# Mutating a minibinder against a Cellulosimicrobium immunity protein

The target was a contact-dependent growth inhibition system immunity protein from Cellulosimicrobium.

Target sequence: MTFRPTLDQVLGSTLHQDWREDFPSADAAVRSYVVEMTDEEKRDAAHEIDALLRECPAEVDFDLLVEHGYGACLYSWDVGMPLREWFDGALRTIFQT

Starting binder sequence: SRIEIEAEREGDVYVITVRTDEYVFRVRLRVPEDVEILSVFAFLFPDSLRIVVAYRRDGEIRFMQIDVPLSKSGETVEKDYEELQ

In silico complex, binder last:
């Protein structure tokens, strides 16, 4: 089991309850934070995505886990796909730039 | 960095330990025997740690949330499933 200090800081800071007022997409909100991150921090966030995806049991709804963990500020309709796919795809890619 | 969540069931108490470079949190959570703990997640906020527990009861998957102030690092926090409902 792993603790995700870097990923939680990024998502908790950018995807707060009012993020939709400031950004046209969740991707844009996250990118606004990532421009200030070091390469090490980005690598840490990407590894933490892997750990989160691996640690969430198949019977546990990942969309609901994200909702409970990050305060109901990100839903699958915000990204147009299940949140597991967004985390494993677009979100990971943002940290790889 | 090395950050670790340990969780063990001892009878009707589920013992959760979260260790970071700066903090150690210990939570003793009393749960009924028909609660099956599926996974434990920790989320760090500026002044607290949020522990989210995914569990099954009566065939349903549910979540419970324990918020621990960072000032409680090094202390053991006692919680009860019924109190969290």

All structures and shifts in binding were computed, not measured.

## Design 1

Thr20Tyr, Ala42Met and Phe43Met together were predicted to leave binding about the same. The larger residues at 20 and 42 kept their old partners, while binder Ile5 gained target Phe3. Met43 still met target Gly69 but exchanged Leu65 and Tyr70 for Asp8. Gains and losses may have cancelled, and the starting binder remained the current lead.

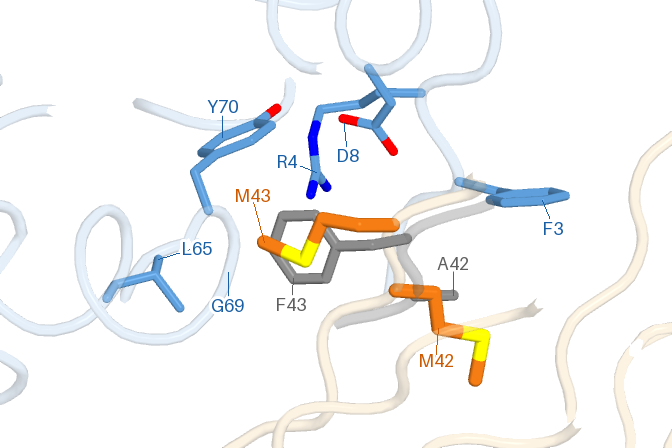
Phe43Met and Ala42Met (old side chains gray, new orange) near target Phe3, Asp8, Leu65 and Tyr70 (blue). Only one of the repeated predictions is pictured each time, with dashes for its possible hydrogen bonds; a bond that most other predictions lack is treated as absent in the text.

## Design 2

Ala54Leu was predicted to weaken binding sharply and was dropped. Ala54, on strand 5, had rested against target Val60, whereas the mutant could not be placed reliably. Leucine was probably too long for the space beside that valine.

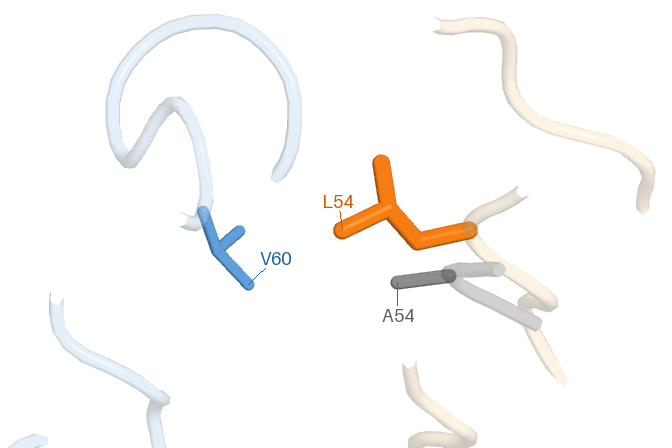
Ala54Leu beside target Val60.

## Design 3

Ala3Ile's reverse, Ile3Ala, was predicted to strengthen binding, and this design became the current lead. The strand 1 residue kept target Phe3 but let go of Pro5. A lost contact does not explain the gain, though a smaller side chain may have eased crowding at the target's N-terminus.

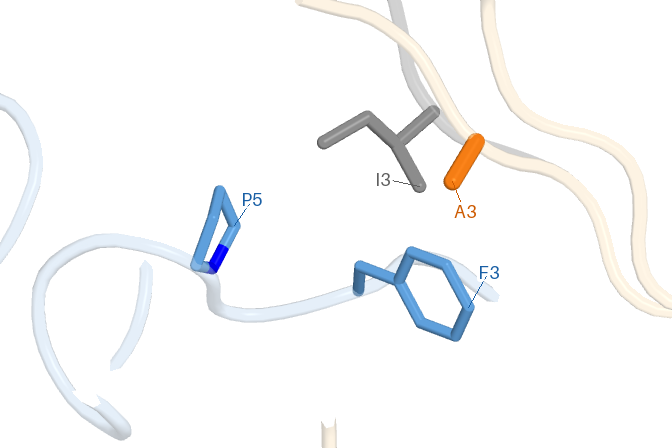
Ile3Ala with target Phe3 and Pro5.

## Design 4

Combining Val40Leu, Phe43Met and Phe63Tyr was predicted to weaken binding, so none was kept. Val40 had grazed target Met1, Phe43 had covered Leu65, Gly69 and Tyr70, and Phe63 had lain against Val60, Leu64, Leu65 and His68. A hydroxyl may suit that last, largely nonpolar patch poorly, but the new arrangement was uncertain and no mutation was isolated.

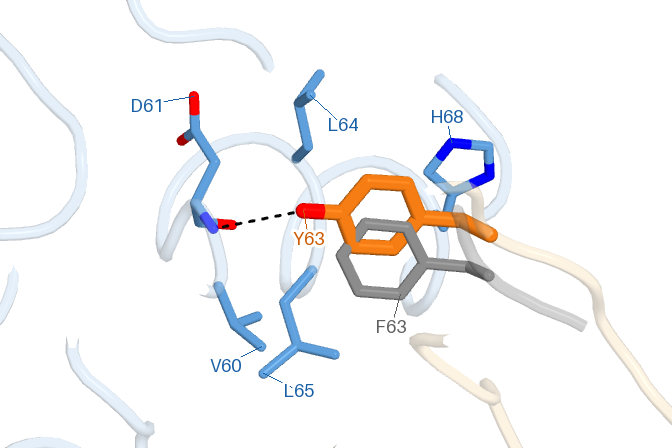
Phe63Tyr among target Val60, Leu64, Leu65 and His68.

## Design 5

With Ser1Pro, Ser39Arg and Leu44Phe, predicted binding was essentially unchanged. Pro1 reached target Pro5, Arg39 added target Glu55 to its Pro57 contact, and Phe44 met target Phe3 while keeping the backbone hydrogen bond to Asp8. These extra contacts brought no clear benefit, and the current lead stood.

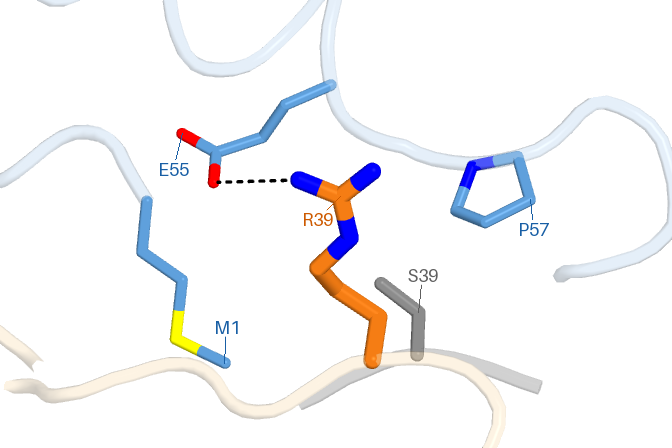
Ser39Arg near target Glu55 and Pro57.

## Design 6

Phe43Lys, Phe45Tyr and Val52Ser were predicted to weaken binding greatly and were discarded. No dependable complex emerged. Previously, Phe43 had covered target Leu65, Gly69 and Tyr70, Phe45 had brushed Gly69, and Val52 had leaned on His68. Putting a charge and a small polar group into those packed sites at 43 and 52 plausibly cost hydrophobic contact.

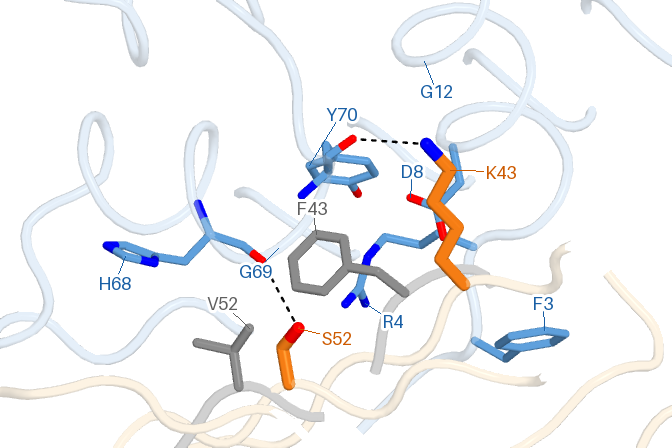
Phe43Lys and Val52Ser near target His68, Gly69 and Tyr70.

## Design 7

Ala3Ile, Ala54Ser and Ile61Thr weakened predicted binding and were not retained. The original residues had touched target Phe3, Val60 and Glu59, respectively, but the mutant's placement was unclear. Restoring Ile3 undid an earlier gain, and the two polar replacements may also have loosened the packing.

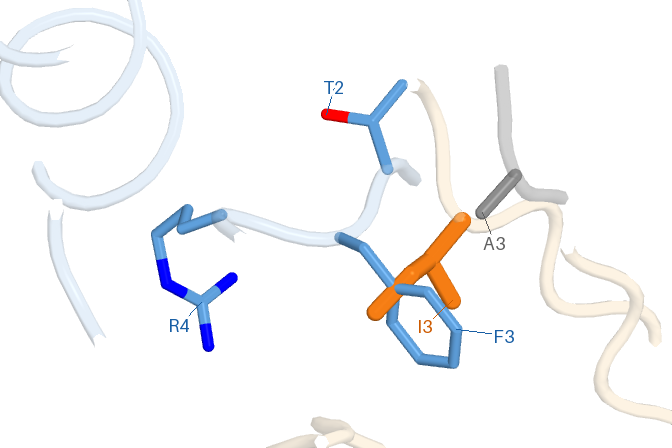
Ala3Ile, overlaid on the earlier design's pose, near target Thr2, Phe3 and Arg4.

## Design 8

Ser1Pro, Ser39Arg and Gln65Glu were predicted to strengthen binding, and all entered the current lead. Where Gln65 had only skimmed target His68, Glu65 on strand 6 lay against it and formed a hydrogen bond. Binder Arg50 gained target Gly69 and a hydrogen bond to the His68 backbone. Arg39 made a salt bridge and a backbone hydrogen bond with target Glu55, while Pro1 grazed target Pro5. Design 5 had shared two of these mutations without benefit, which pointed to Glu65 without isolating it.

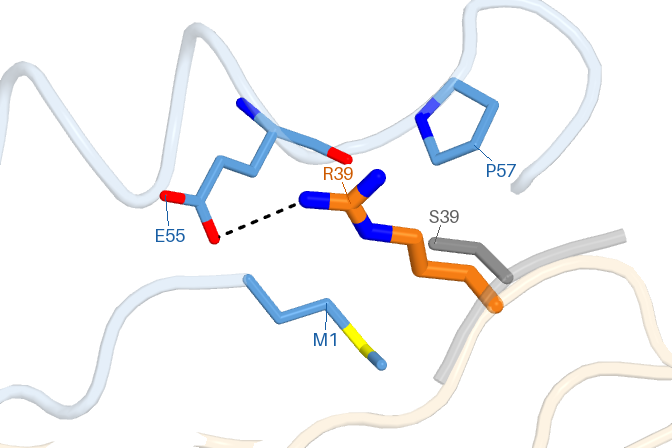
Ser39Arg with target Met1, Glu55 and Pro57.

## Design 9

Adding Leu44Phe and Pro46Glu was predicted to strengthen binding, and both were carried forward. Phe44 kept leucine's contacts with target Phe3 and Asp8 and added Pro5. Loop residue 46, previously unengaged, now lightly touched target Gln9. The broader ring may have covered the nonpolar Phe3 and Pro5 better, although either mutation could have contributed.

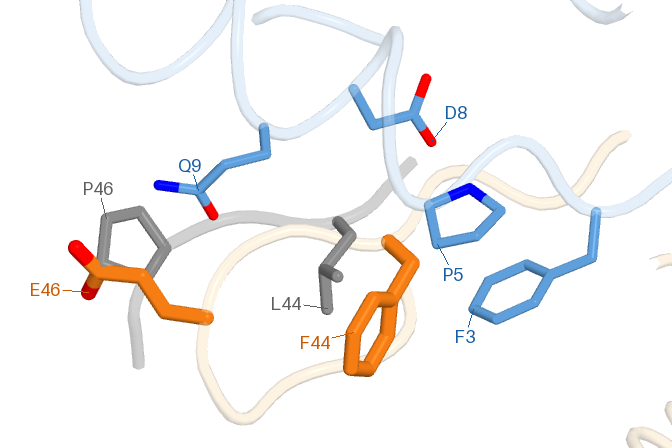
Leu44Phe and Pro46Glu near target Phe3, Pro5, Asp8 and Gln9.

## Design 10

Phe43Thr with Arg56Tyr was predicted to weaken binding severely, leaving the current lead in place. The modelled complex was unreliable. Threonine was probably too small to replace the ring over target Leu65, Gly69 and Tyr70, and neutral tyrosine could not reproduce Arg56's salt bridge to target Glu59.

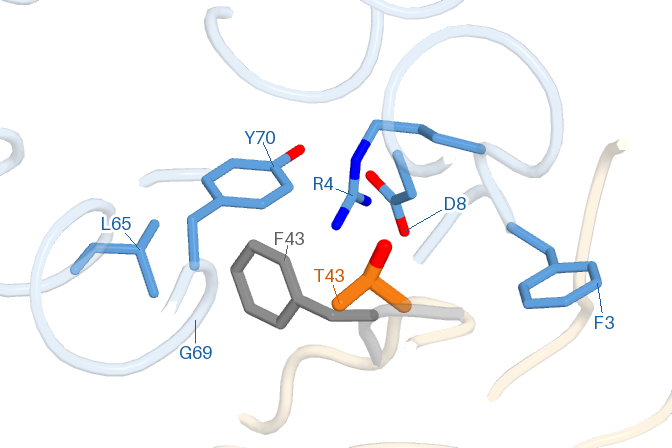
Phe43Thr, overlaid on the earlier design's pose, near target Leu65, Gly69 and Tyr70.

## Design 11

On its own, Phe41Tyr was predicted to weaken binding and was set aside. The strand 4 ring kept target Met1 and Leu65, lost Cys56 and hydrogen-bonded to the Glu55 backbone. Binder Phe45 also lost target Gly12. In this background, the new bond apparently did not repay the lost packing.

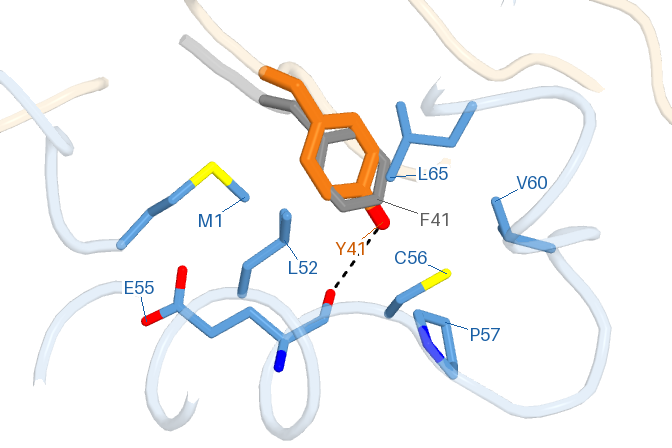
Phe41Tyr among target Met1, Glu55, Cys56 and Leu65.

## Design 12

Arg2Leu, Leu38Glu and Arg50Tyr were predicted to weaken binding substantially and were dropped. The new contacts could not be trusted. Arg2 and Leu38 had only brushed target Phe3 and Glu59, respectively, while Arg50 had engaged target Gly69 and the His68 backbone. Losing that arginine, or charge repulsion between Glu38 and target Glu59, may have been responsible.

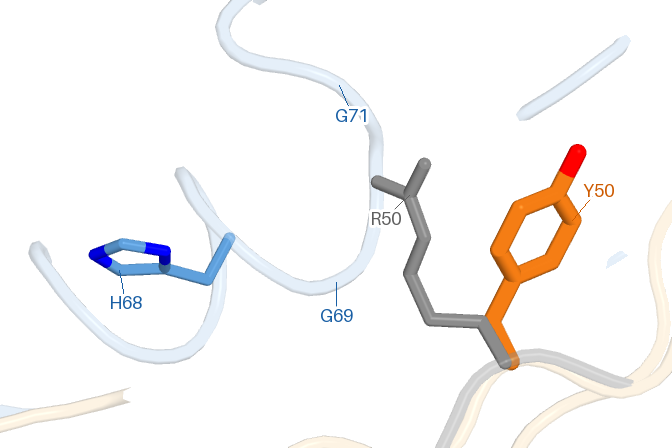
Arg50Tyr, overlaid on the earlier design's pose, near target His68 and Gly69.

## Design 13

For Phe44Arg, Arg50Tyr and Glu65Asn, the prediction was much weaker binding, and none was adopted. The binder found no convincing position. The mutations removed the ring on target Phe3 and Pro5 and replaced both residues hydrogen-bonded to target His68, so any of them could have mattered.

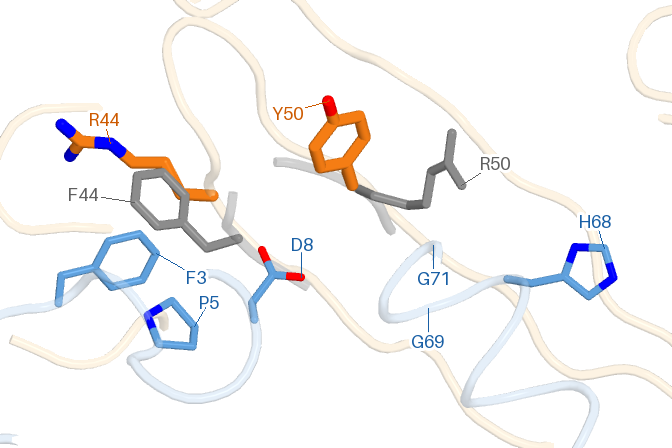
Phe44Arg and Arg50Tyr near target Phe3, Pro5, His68 and Gly69.

## Design 14

Arg2Glu, Phe41Tyr and Ala54Val were predicted to strengthen binding, and this design became the current lead. Whereas Arg2 had grazed target Phe3, Glu2 hydrogen-bonded to the target Met1 backbone. Binder Pro1 and Ala3 gained backbone-to-backbone bonds with target Phe3 and Met1, respectively. Tyr41 kept target Leu65 and traded Met1 and Cys56 for Glu55, bonding to its backbone. Val54 stayed on target Val60, and binder Arg56 lost its salt bridge. Since Phe41Tyr alone had been unfavorable, the new strand pairing or a snugger fit from valine may explain the gain.

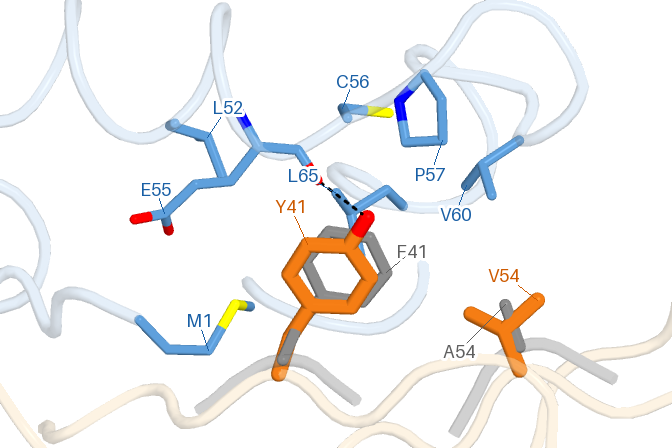
Phe41Tyr and Ala54Val near target Glu55, Val60 and Leu65.

## Design 15

Pro1Ser and Glu8Arg were predicted to weaken binding, so the current lead held. Ser1 still touched target Pro5 but lost proline's packing and backbone bond with Phe3. Binder position 8 had no lasting contact in either form, making the loss of proline the likelier cause.

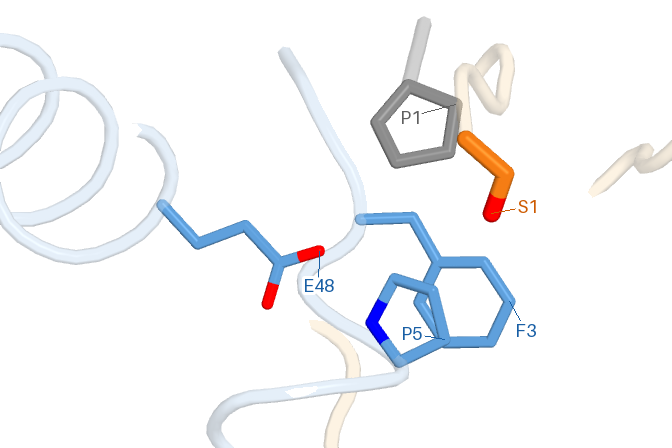
Pro1Ser near target Phe3 and Pro5.

## Design 16

Together, Glu2Pro, Phe44Trp and Phe45Tyr were predicted to weaken binding and were rejected. Pro2 lost the hydrogen bond to target Met1, and the backbone bonds from binder Pro1 and Ala3 disappeared, perhaps because a second proline distorted the strand. Pro1 also left target Pro5. Trp44 added packing against target Pro5 and Asp8, but Tyr45 abandoned target Gly12 and Ser13 for a glancing contact with Gly69.

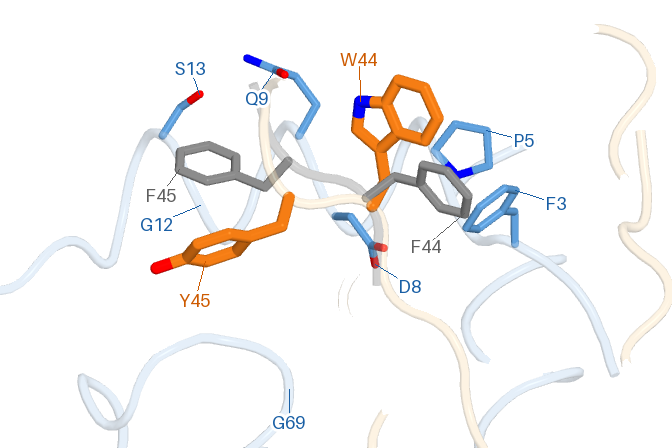
Phe44Trp and Phe45Tyr near target Phe3, Pro5, Asp8, Gly12 and Ser13.

## The final design

Design 14 was the best overall, predicted to bind far more strongly than the starting binder. It carried Ser1Pro, Arg2Glu, Ile3Ala, Ser39Arg, Phe41Tyr, Leu44Phe, Pro46Glu, Ala54Val and Gln65Glu.

Final sequence: PEAEIEAEREGDVYVITVRTDEYVFRVRLRVPEDVEILRVYAFFFEDSLRIVVVYRRDGEIRFMEIDVPLSKSGETVEKDYEELQ

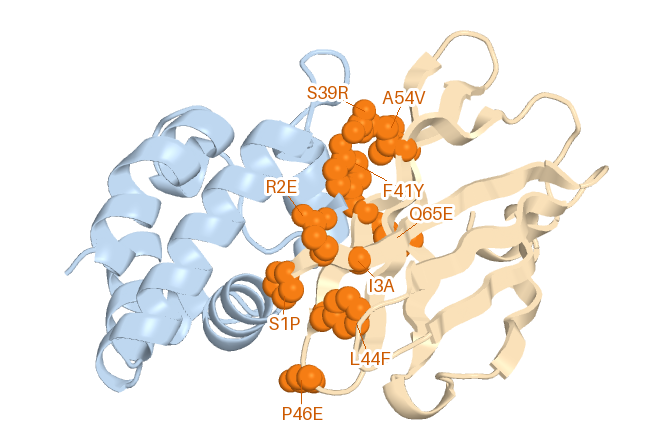
The final complex, with the target pale blue, the binder pale orange and mutated side chains as orange spheres.

The predictions favored a first strand that paired with target Met1 and Phe3, using Pro1, Glu2 and a small Ala3. On strand 4, they favored Phe43 over target Leu65, Gly69 and Tyr70, Phe44 on target Phe3, and Phe45 by target Gly12 and Ser13. Tyrosine at 41 depended on its background. Around target Val60 and His68, the favored binders combined nonpolar Val52, Phe63 and a compact alanine or valine at 54 with hydrogen bonds from Arg50 and Glu65.

The clearest things to avoid were leucine at 54 and isoleucine at 3. Less certainly, because they came with other mutations, the predictions disfavored charged or small polar residues at 43, arginine at 44, proline at 2, and tyrosine at 45, 50 or 63.